Scientist: What surface of the target does this binder cover?

Colleague: A patch of helices and an adjoining loop on a diguanylate phosphodiesterase from Tolumonas, where hydrophobic side chains lie among acidic ones. Every structure and binding outcome here is computed, not measured.

Scientist: The target sequence is: MLDGLPAVLNKASLRFVAQPIFRQKGELYGHEMMLLHKQHKDPAMFMKIVNHMGLRQNLDLEVCRMAEPVLRTHNLTGCCCINLFADSLQEENVIEALLMLADPSASRWVMVNVMQLDTSNKQFNLSEIIADLRQCGVRFCFDVKLLMQITAMSLPVDMLRMDIRQVPEDQWARWISFAESNCVPMLAAGVDDDTHREALRELGIDFLQGKIFADMVLLNQNQTA

The starting minibinder, 63 residues long, is: GLPEIAARLAYLSREFARIFGEIAYLAATGGDGEEGKRLFRLLFRVSRARTKARREYAREARR

The two are predicted to dock like this:
Amino acid sequence: MLDGLPAVLNKASLRFVAQPIFRQKGELYGHEMMLLHKQHKDPAMFMKIVNHMGLRQNLDLEVCRMAEPVLRTHNLTGCCCINLFADSLQEENVIEALLMLADPSASRWVMVNVMQLDTSNKQFNLSEIIADLRQCGVRFCFDVKLLMQITAMSLPVDMLRMDIRQVPEDQWARWISFAESNCVPMLAAGVDDDTHREALRELGIDFLQGKIFADMVLLNQNQTA
Amino acid sequence: GLPEIAARLAYLSREFARIFGEIAYLAATGGDGEEGKRLFRLLFRVSRARTKARREYAREARR
């Protein structure tokens, strides 16, 4: 029963896209799953509306629930990267929906990109939850902008992410070297220029995504396999 | 007390290993995806119970 779902999160107004993630040599690694709103075409503005209405946990739950049939219908394998706020990991229903995205029979595992680390509940132990999810095969990715918070919280890190549209080019080598020194792979996101791709590969990037590799793939939620 | 908590930790560790083995079997045989999903949820709940029991053991050991 779909009670309490606000109109802005109505399934008819939402659609899934998948953005492929590639290893630096070009092999497909997996996909980042994103939820877009048909009427709020600016994703940043849509996120502001959701956050202002206090609906981020509802959105995160819906992303997980809607992604599972889409992944199965389109037979997507490898890394399934889902974007969540850390605060959403307090909700058992979010965790259960997240775990349902993994499918060992299809060689699919879950990577969570944690978008924000602030939590409202001081009794919530994020580090313990992450450790327990990692025991179950879930992996965790964090943007380099969160590094101070990650370190302060002693969080385990499976991948670091650098959005090159937000990180000056003269800092790329520093971040890539940092990740290498800590034995953590680095994903460069927002790679929309072939010159940038070449520079990142020369610096030793591990994973790449952006417009030069492939456009986002619209996934029809109503199609069956 | 400590012996009861330790027994619970041992039980939970055995359950974790059993469930993990069932998941590995499904992966190797291409088995039922719905069963895999159920097993992952159970594995997480066992892991959480084990984490809480470890914390309880540490508290009791400090008394």
């Amino acid at each position: 029963m779909l009670d309490g779902l606000p109109a802005v999160l109505n399934k008819a107004s939402l659609r899934f896209v998948a953005q492929p993630i590639f290893r630096q040599k070009g092999e497909l690694y997996g996909h980042e799953m994103m939820l877009l709103h048909k009427q709020h075409k600016d994703p940043a503005m849509f996120m502001k509306i959701v956050n202002h209405m206090g609906l981020r946990q509802n959105l995160d739950l819906e992303v997980c629930r809607m992604a599972e049939p889409v992944l199965r219908t389109h037979n997507l394998t490898g890394c399934c990267c889902i974007n969540l706020f850390a605060d959403s990991l307090q909700e058992e229903n979010v965790i259960e929906a997240l775990l349902m995205l993994a499918d060992p029979s299809a060689s699919r595992w879950v990577m969570v990109n944690v978008m924000q680390l602030d939590t409202s509940n001081k009794q919530f132990n994020l580090s313990e939850i992450i450790a327990d999810l990692r025991q179950c095969g879930v992996r965790f990715c964090f943007d380099v902008k969160l590094l101070m918070q990650i370190t302060a919280m002693s969080l385990p890190v499976d991948m670091l992410r650098m959005d090159i549209r937000q990180v000056p080019e003269d800092q790329w080598a520093r971040w890539i070297s940092f990740a290498e020194s800590n034995c953590v792979p680095m994903l460069a996101a927002g790679v929309d220029d072939d010159t940038h791709r070449e520079a990142l590969r020369e610096l030793g990037i591990d994973f790449l995504q952006g417009k030069i590799f492939a456009d986002m793939v619209l996934l029809n939620q109503n199609q069956t396999a | 007390g400590l012996p009861e908590i330790a027994a619970r930790l041992a039980y939970l560790s055995r359950e974790f290993a059993r469930i993990f083995g069932e998941i590995a079997y499904l992966a190797a045989t291409g088995g039922d995806g719905e069963e895999g999903k159920r097993l992952f949820r159970l594995l997480f709940r066992v892991s959480r119970a084990r984490t809480k029991a470890r914390r309880e053991y540490a508290r009791e050991a400090r008394r």

Take lysine in place of Arg48, on the binder's second helix. The arginine forms salt bridges with target Glu128 and Asp132 and rests against Ile129. Better, worse or a tie?

Colleague: Worse, by prediction, with no reliable placement on the target. Lysine keeps the charge, so arginine's broad, hydrogen-bonding tip probably matters.

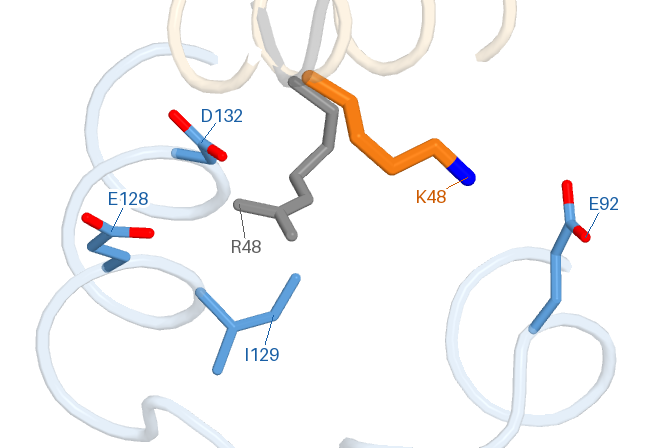
Lysine in place of Arg48 near target Glu92, Glu128, Ile129 and Asp132, with the old side chain gray, the new one orange and target residues blue. Dashes in these pictures mark polar contacts in a single prediction; the text counts only contacts that most of the models share.

Scientist: On the same helix, Phe40 lies against target Ala102 and Pro104. With glycine in its place, is affinity gained or lost?

Colleague: Neither, in the prediction, so the starting design remains the current lead. Glycine only grazes target Leu99, suggesting that the ring contributes little overall.

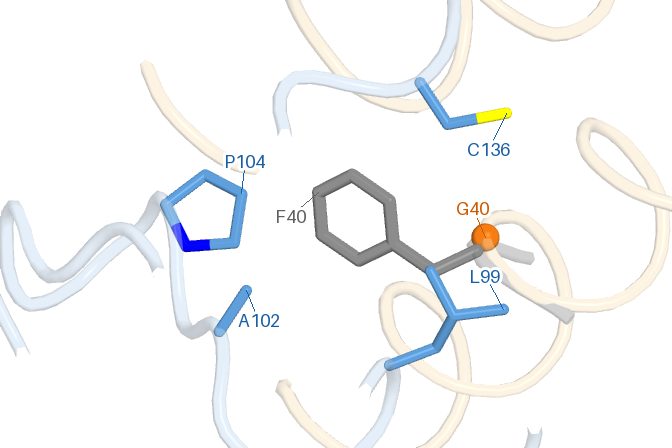
Glycine in place of Phe40, with target Leu99, Ala102, Pro104 and Cys136.

Scientist: Binder Phe44 sits among target Ile95, Leu99, Asp132, Leu133 and Cys136. Would a mutant built with lysine in its place beat the current lead?

Colleague: Probably not; it is predicted to fall short. No dependable complex emerges, plausibly because a charge replaces the ring in a largely hydrophobic pocket.

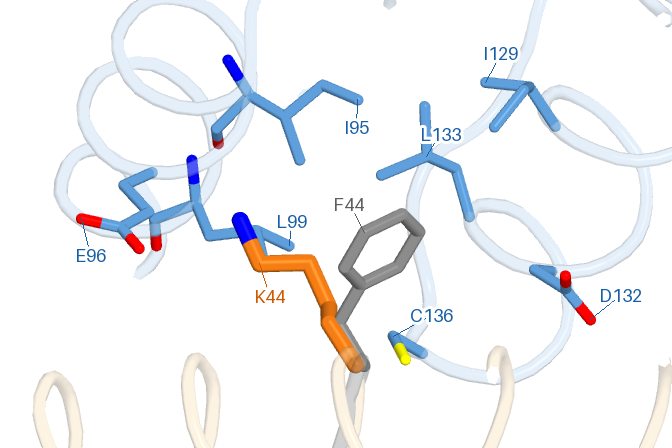
Lysine in place of Phe44, overlaid on the earlier design's pose, with target Ile95, Glu96, Leu99, Ile129, Asp132, Leu133 and Cys136.

Scientist: What do arginine in place of Ala27, on the first helix, and glutamine in place of Phe40 do to affinity? Both old residues touch target Pro104, and Phe40 also meets Ala102.

Colleague: They raise predicted affinity, and both carry forward. Arg27 keeps the Pro104 contact, while Gln40 brushes target Leu99, Ala102 and Cys136. Binder Glu34 no longer sits near target Glu68, perhaps easing repulsion, though binder Arg45 loses its salt bridge to Glu96. This mutant alone cannot apportion the credit.

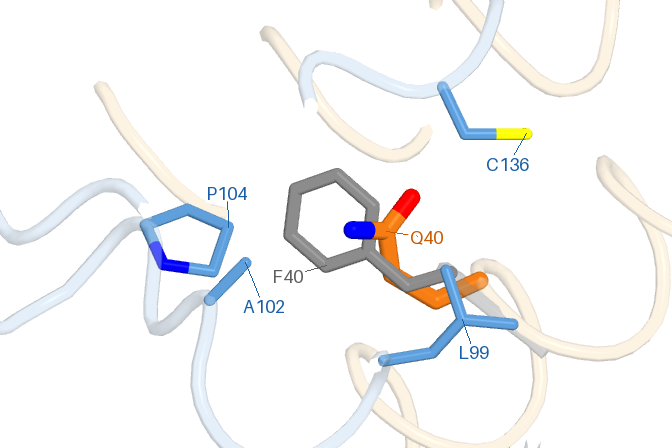
Glutamine in place of Phe40, with target Leu99, Ala102, Pro104 and Cys136.

Scientist: Consider serine in place of Phe16, which meets target Gln135 from the first helix, plus tryptophan in place of Arg48, a partner of target Asp132. Do they compromise binding or improve it?

Colleague: They severely compromise predicted binding, leaving no trustworthy pose. Losing Arg48 probably contributes, given the lysine result, but the serine may hurt too.

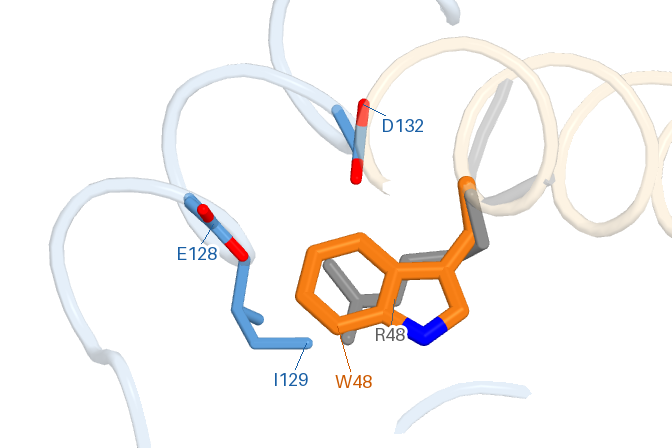
Tryptophan in place of Arg48, overlaid on the earlier design's pose, with target Glu128, Ile129 and Asp132.

Scientist: Will leucine in place of Phe20, a first-helix residue just reaching target Gln135, let the binder engage more strongly?

Colleague: No, about as strongly in the model, so Phe20 stays. Leucine makes no lasting contact, and the ring's light touch seems dispensable in this design.

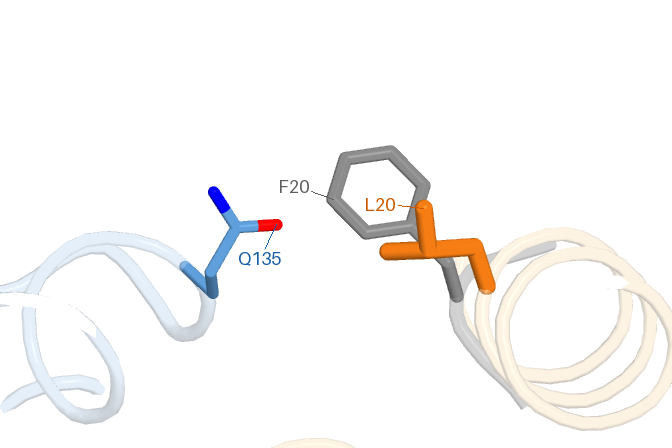
Leucine in place of Phe20, with target Gln135.

Scientist: Arg50, on the binder's second helix, hydrogen-bonds to target Gln135. How would you label asparagine in its place: better, worse or tied?

Colleague: Worse, as computed. Asparagine has no stable contact with the target, probably because it is too short to reach Gln135.

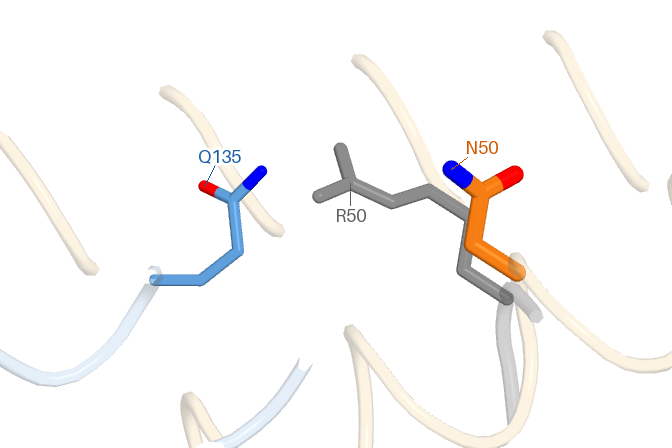
Asparagine in place of Arg50, with target Gln135.

Scientist: Binder Arg27 leans on target Pro104, and binder Lys37 on target Met100. Does a mutant with alanine in place of Arg27 and glutamine in place of Lys37 lose or gain affinity?

Colleague: Neither gain nor loss is predicted, and the current lead stands. Both contacts survive, and Gln37 adds hydrogen bonds to target Glu68 and the Met100 backbone. The contacts don't explain why those bring no advantage.

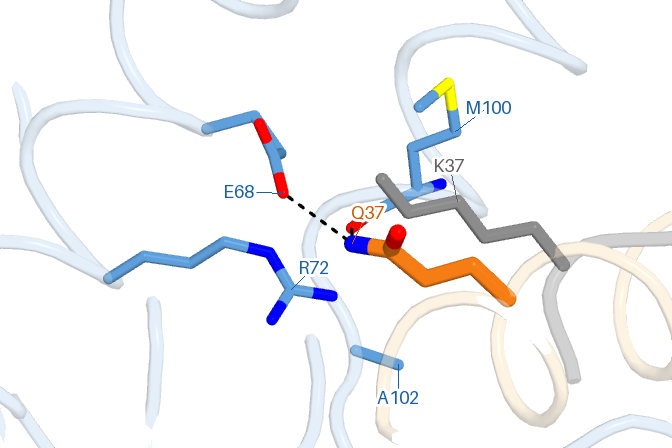
Glutamine in place of Lys37, with target Glu68, Arg72, Met100 and Ala102.

Scientist: Suppose the only substitution is alanine in place of Arg27, beside target Pro104. Would that beat the current lead?

Colleague: Probably not; they are predicted to be even, and Arg27 stays. Alanine still touches Pro104. Since this mutant differs from the start only by Gln40, the glutamine likely supplies most of the earlier gain.

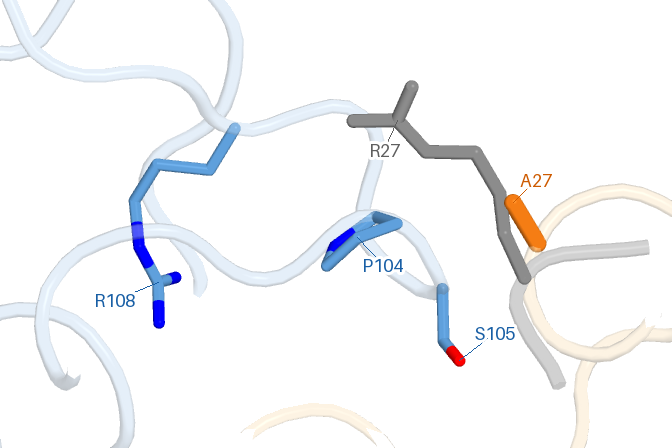
Alanine in place of Arg27, with target Pro104, Ser105 and Arg108.

Scientist: What does isoleucine in place of Phe16, whose ring rests on target Gln135, do to affinity?

Colleague: It raises predicted affinity greatly, and this mutant becomes the current lead. Ile16 itself hardly reaches Gln135, but binder Phe20, Leu43 and Ser47 now settle against that residue. The smaller side chain may let both helices seat more closely.

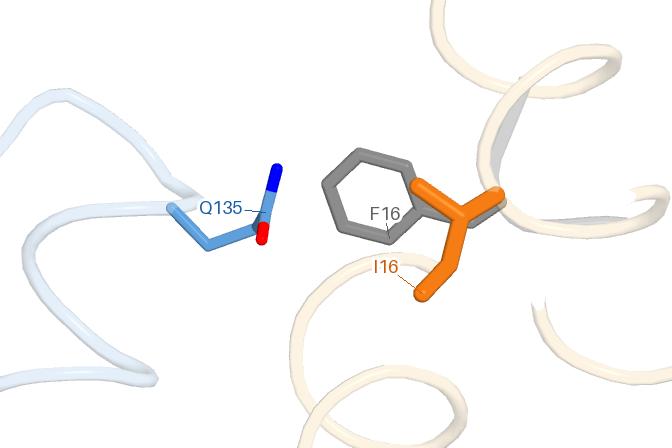
Isoleucine in place of Phe16, with target Gln135.

Scientist: Binder Arg27 now hydrogen-bonds to the backbone of target Pro104 as well as lying against it. Does isoleucine in its place improve or compromise binding?

Colleague: It badly compromises modelled binding. Isoleucine touches Pro104 but cannot make that hydrogen bond, and binder Leu43 leaves target Gln135, although binder Lys37 gains a salt bridge to Glu68. Alanine's tie comes from a design without the hydrogen bond, so either that bond now matters or a branched side chain fits poorly.

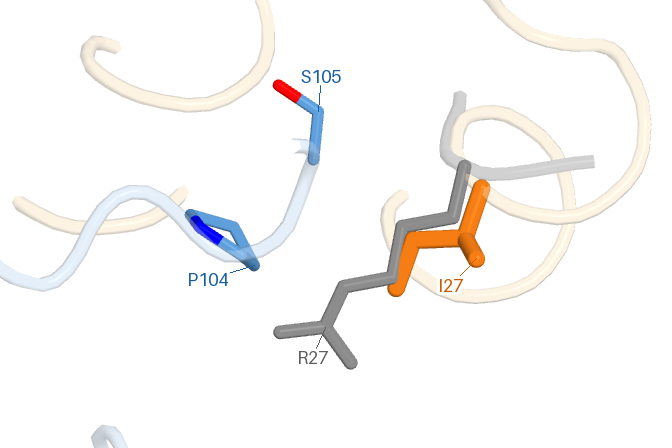
Isoleucine in place of Arg27, with target Pro104 and Ser105.

Scientist: Gly33, early in the binder's second helix, skims target Asp103 and Ser105. Will arginine in its place let the binder engage more strongly?

Colleague: Yes, more strongly by prediction, and it joins the current lead. Arg33 forms a salt bridge with target Glu68, which apparently outweighs the nearby positive charge of target Arg72. Binder Lys37 gains a backbone hydrogen bond with Asp103, and binder Gln40 bonds to the Leu99 backbone and meets Met100. Binder Arg50 loses its bond to Gln135, so that bond seems not to be essential.

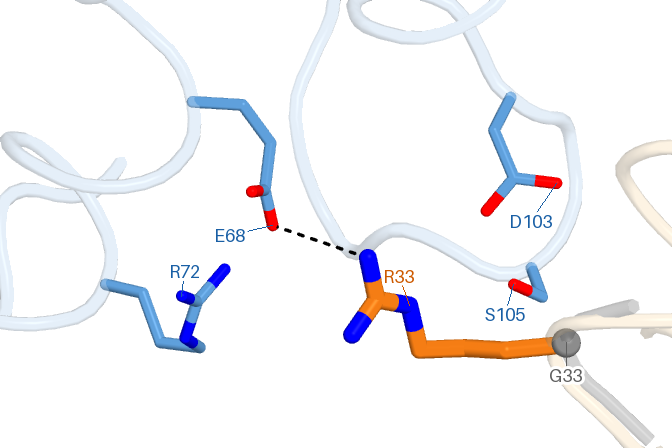
Arginine in place of Gly33, with target Glu68, Arg72, Asp103 and Ser105.

Scientist: Binder Ser47 hydrogen-bonds to target Asp132 and nestles against it and Gln135. Is leucine in its place better, worse or a tie?

Colleague: A predicted tie, so serine stays. Leucine touches both residues without the hydrogen bond, and binder Leu43 loses contact with Gln135. Leucine's extra nonpolar surface may offset those losses.

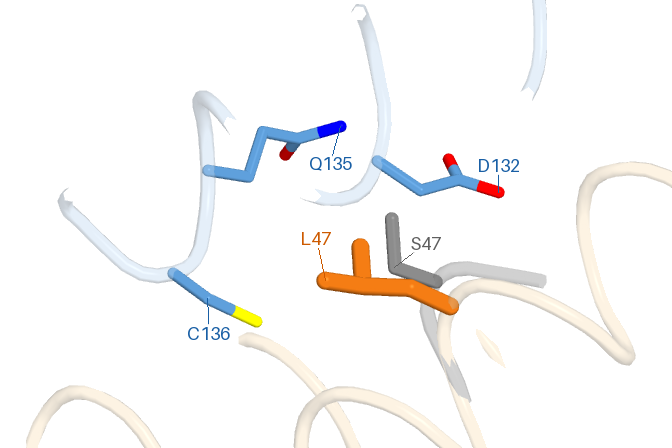
Leucine in place of Ser47, with target Asp132, Gln135 and Cys136.

Scientist: And with arginine in place of Ser47, beside the same Asp132 and Gln135, is affinity lost or gained?

Colleague: A large loss is predicted, with no credible bound arrangement. Since leucine is tolerated, the missing serine hydrogen bond is an unlikely explanation. Arginine may be too long, or its charge too hard to bury, even beside an aspartate.

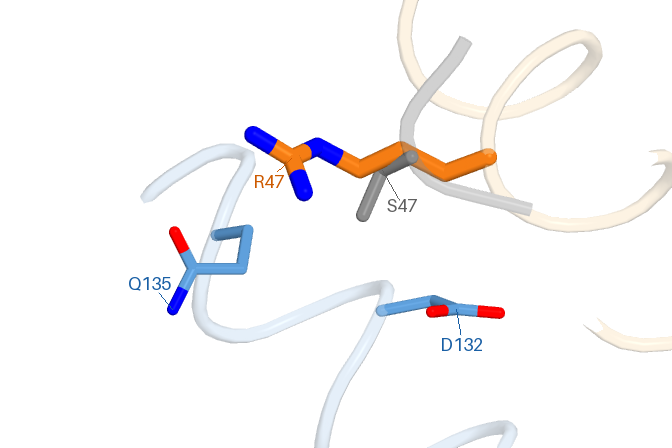
Arginine in place of Ser47, with target Asp132 and Gln135.

Scientist: On the second helix, Gly36 lightly contacts target Asp103 and Pro104, and Arg55 forms a salt bridge with target Glu128. Would phenylalanine in place of Gly36, with tyrosine in place of Arg55, beat the current lead?

Colleague: Probably not; it is expected to fall short. Phe36 lies against target Ala102 and Pro104, while Tyr55 finds no steady partner. Binder Arg33, Arg48 and Arg50 gain polar contacts, but binder Ile23 and Leu26 lose their packing against the target loop, and Arg27 its hydrogen bond. The ring may displace the first helix, or the lost salt bridge may be responsible; neither substitution is isolated.

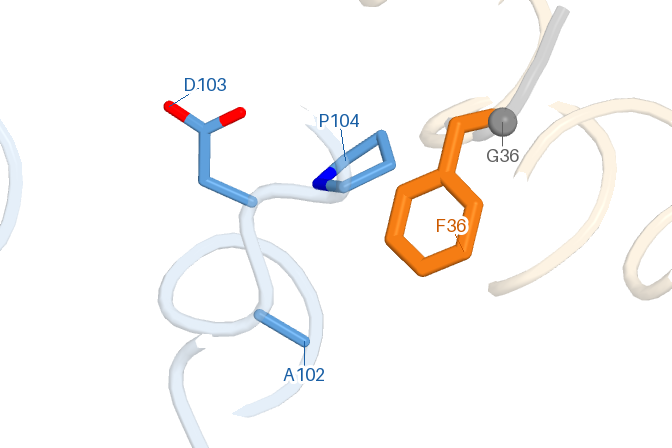
Phenylalanine in place of Gly36, with target Ala102, Asp103 and Pro104.

Scientist: Which design is best overall?

Colleague: The one with Ile16, Arg27, Arg33 and Gln40, which has a confidently modelled interface and is predicted to bind far better than the start. Its sequence is: GLPEIAARLAYLSREIARIFGEIAYLRATGGDREEGKRLQRLLFRVSRARTKARREYAREARR

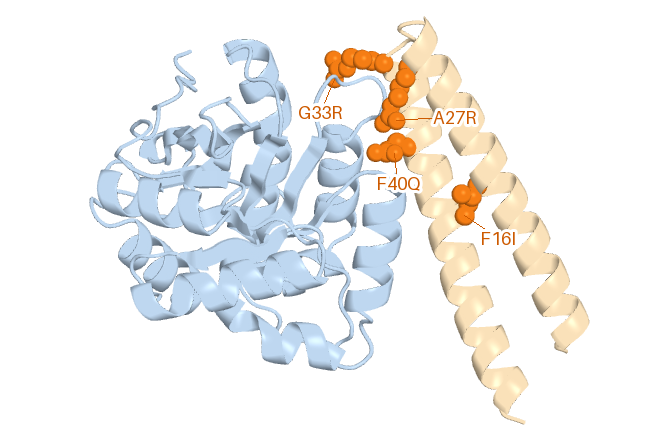
The whole final complex, with the target pale blue, the binder pale orange and side chains that differ from the start as orange spheres.

Scientist: What does this target want from a binder?

Colleague: The predictions favor a hydrophobic anchor, Phe44, among target Ile95, Leu99, Leu133 and Cys136. Around it, binder arginines meet target acids: Arg33 with Glu68, Arg41 with Glu96, Arg48 with Asp132 and Arg55 with Glu128. They also favor Gln40 and Arg27 for hydrogen bonds to the target backbone, isoleucine over phenylalanine at binder position 16, and arginine over asparagine at 50. Position 47 accepts serine or leucine.

They argue against lysine at binder positions 44 and 48, isoleucine at 27 and arginine at 47, and against combining Ser16 with Trp48 or Phe36 with Tyr55. Positive charge appears useful only where the side chain both fits and reaches its partner.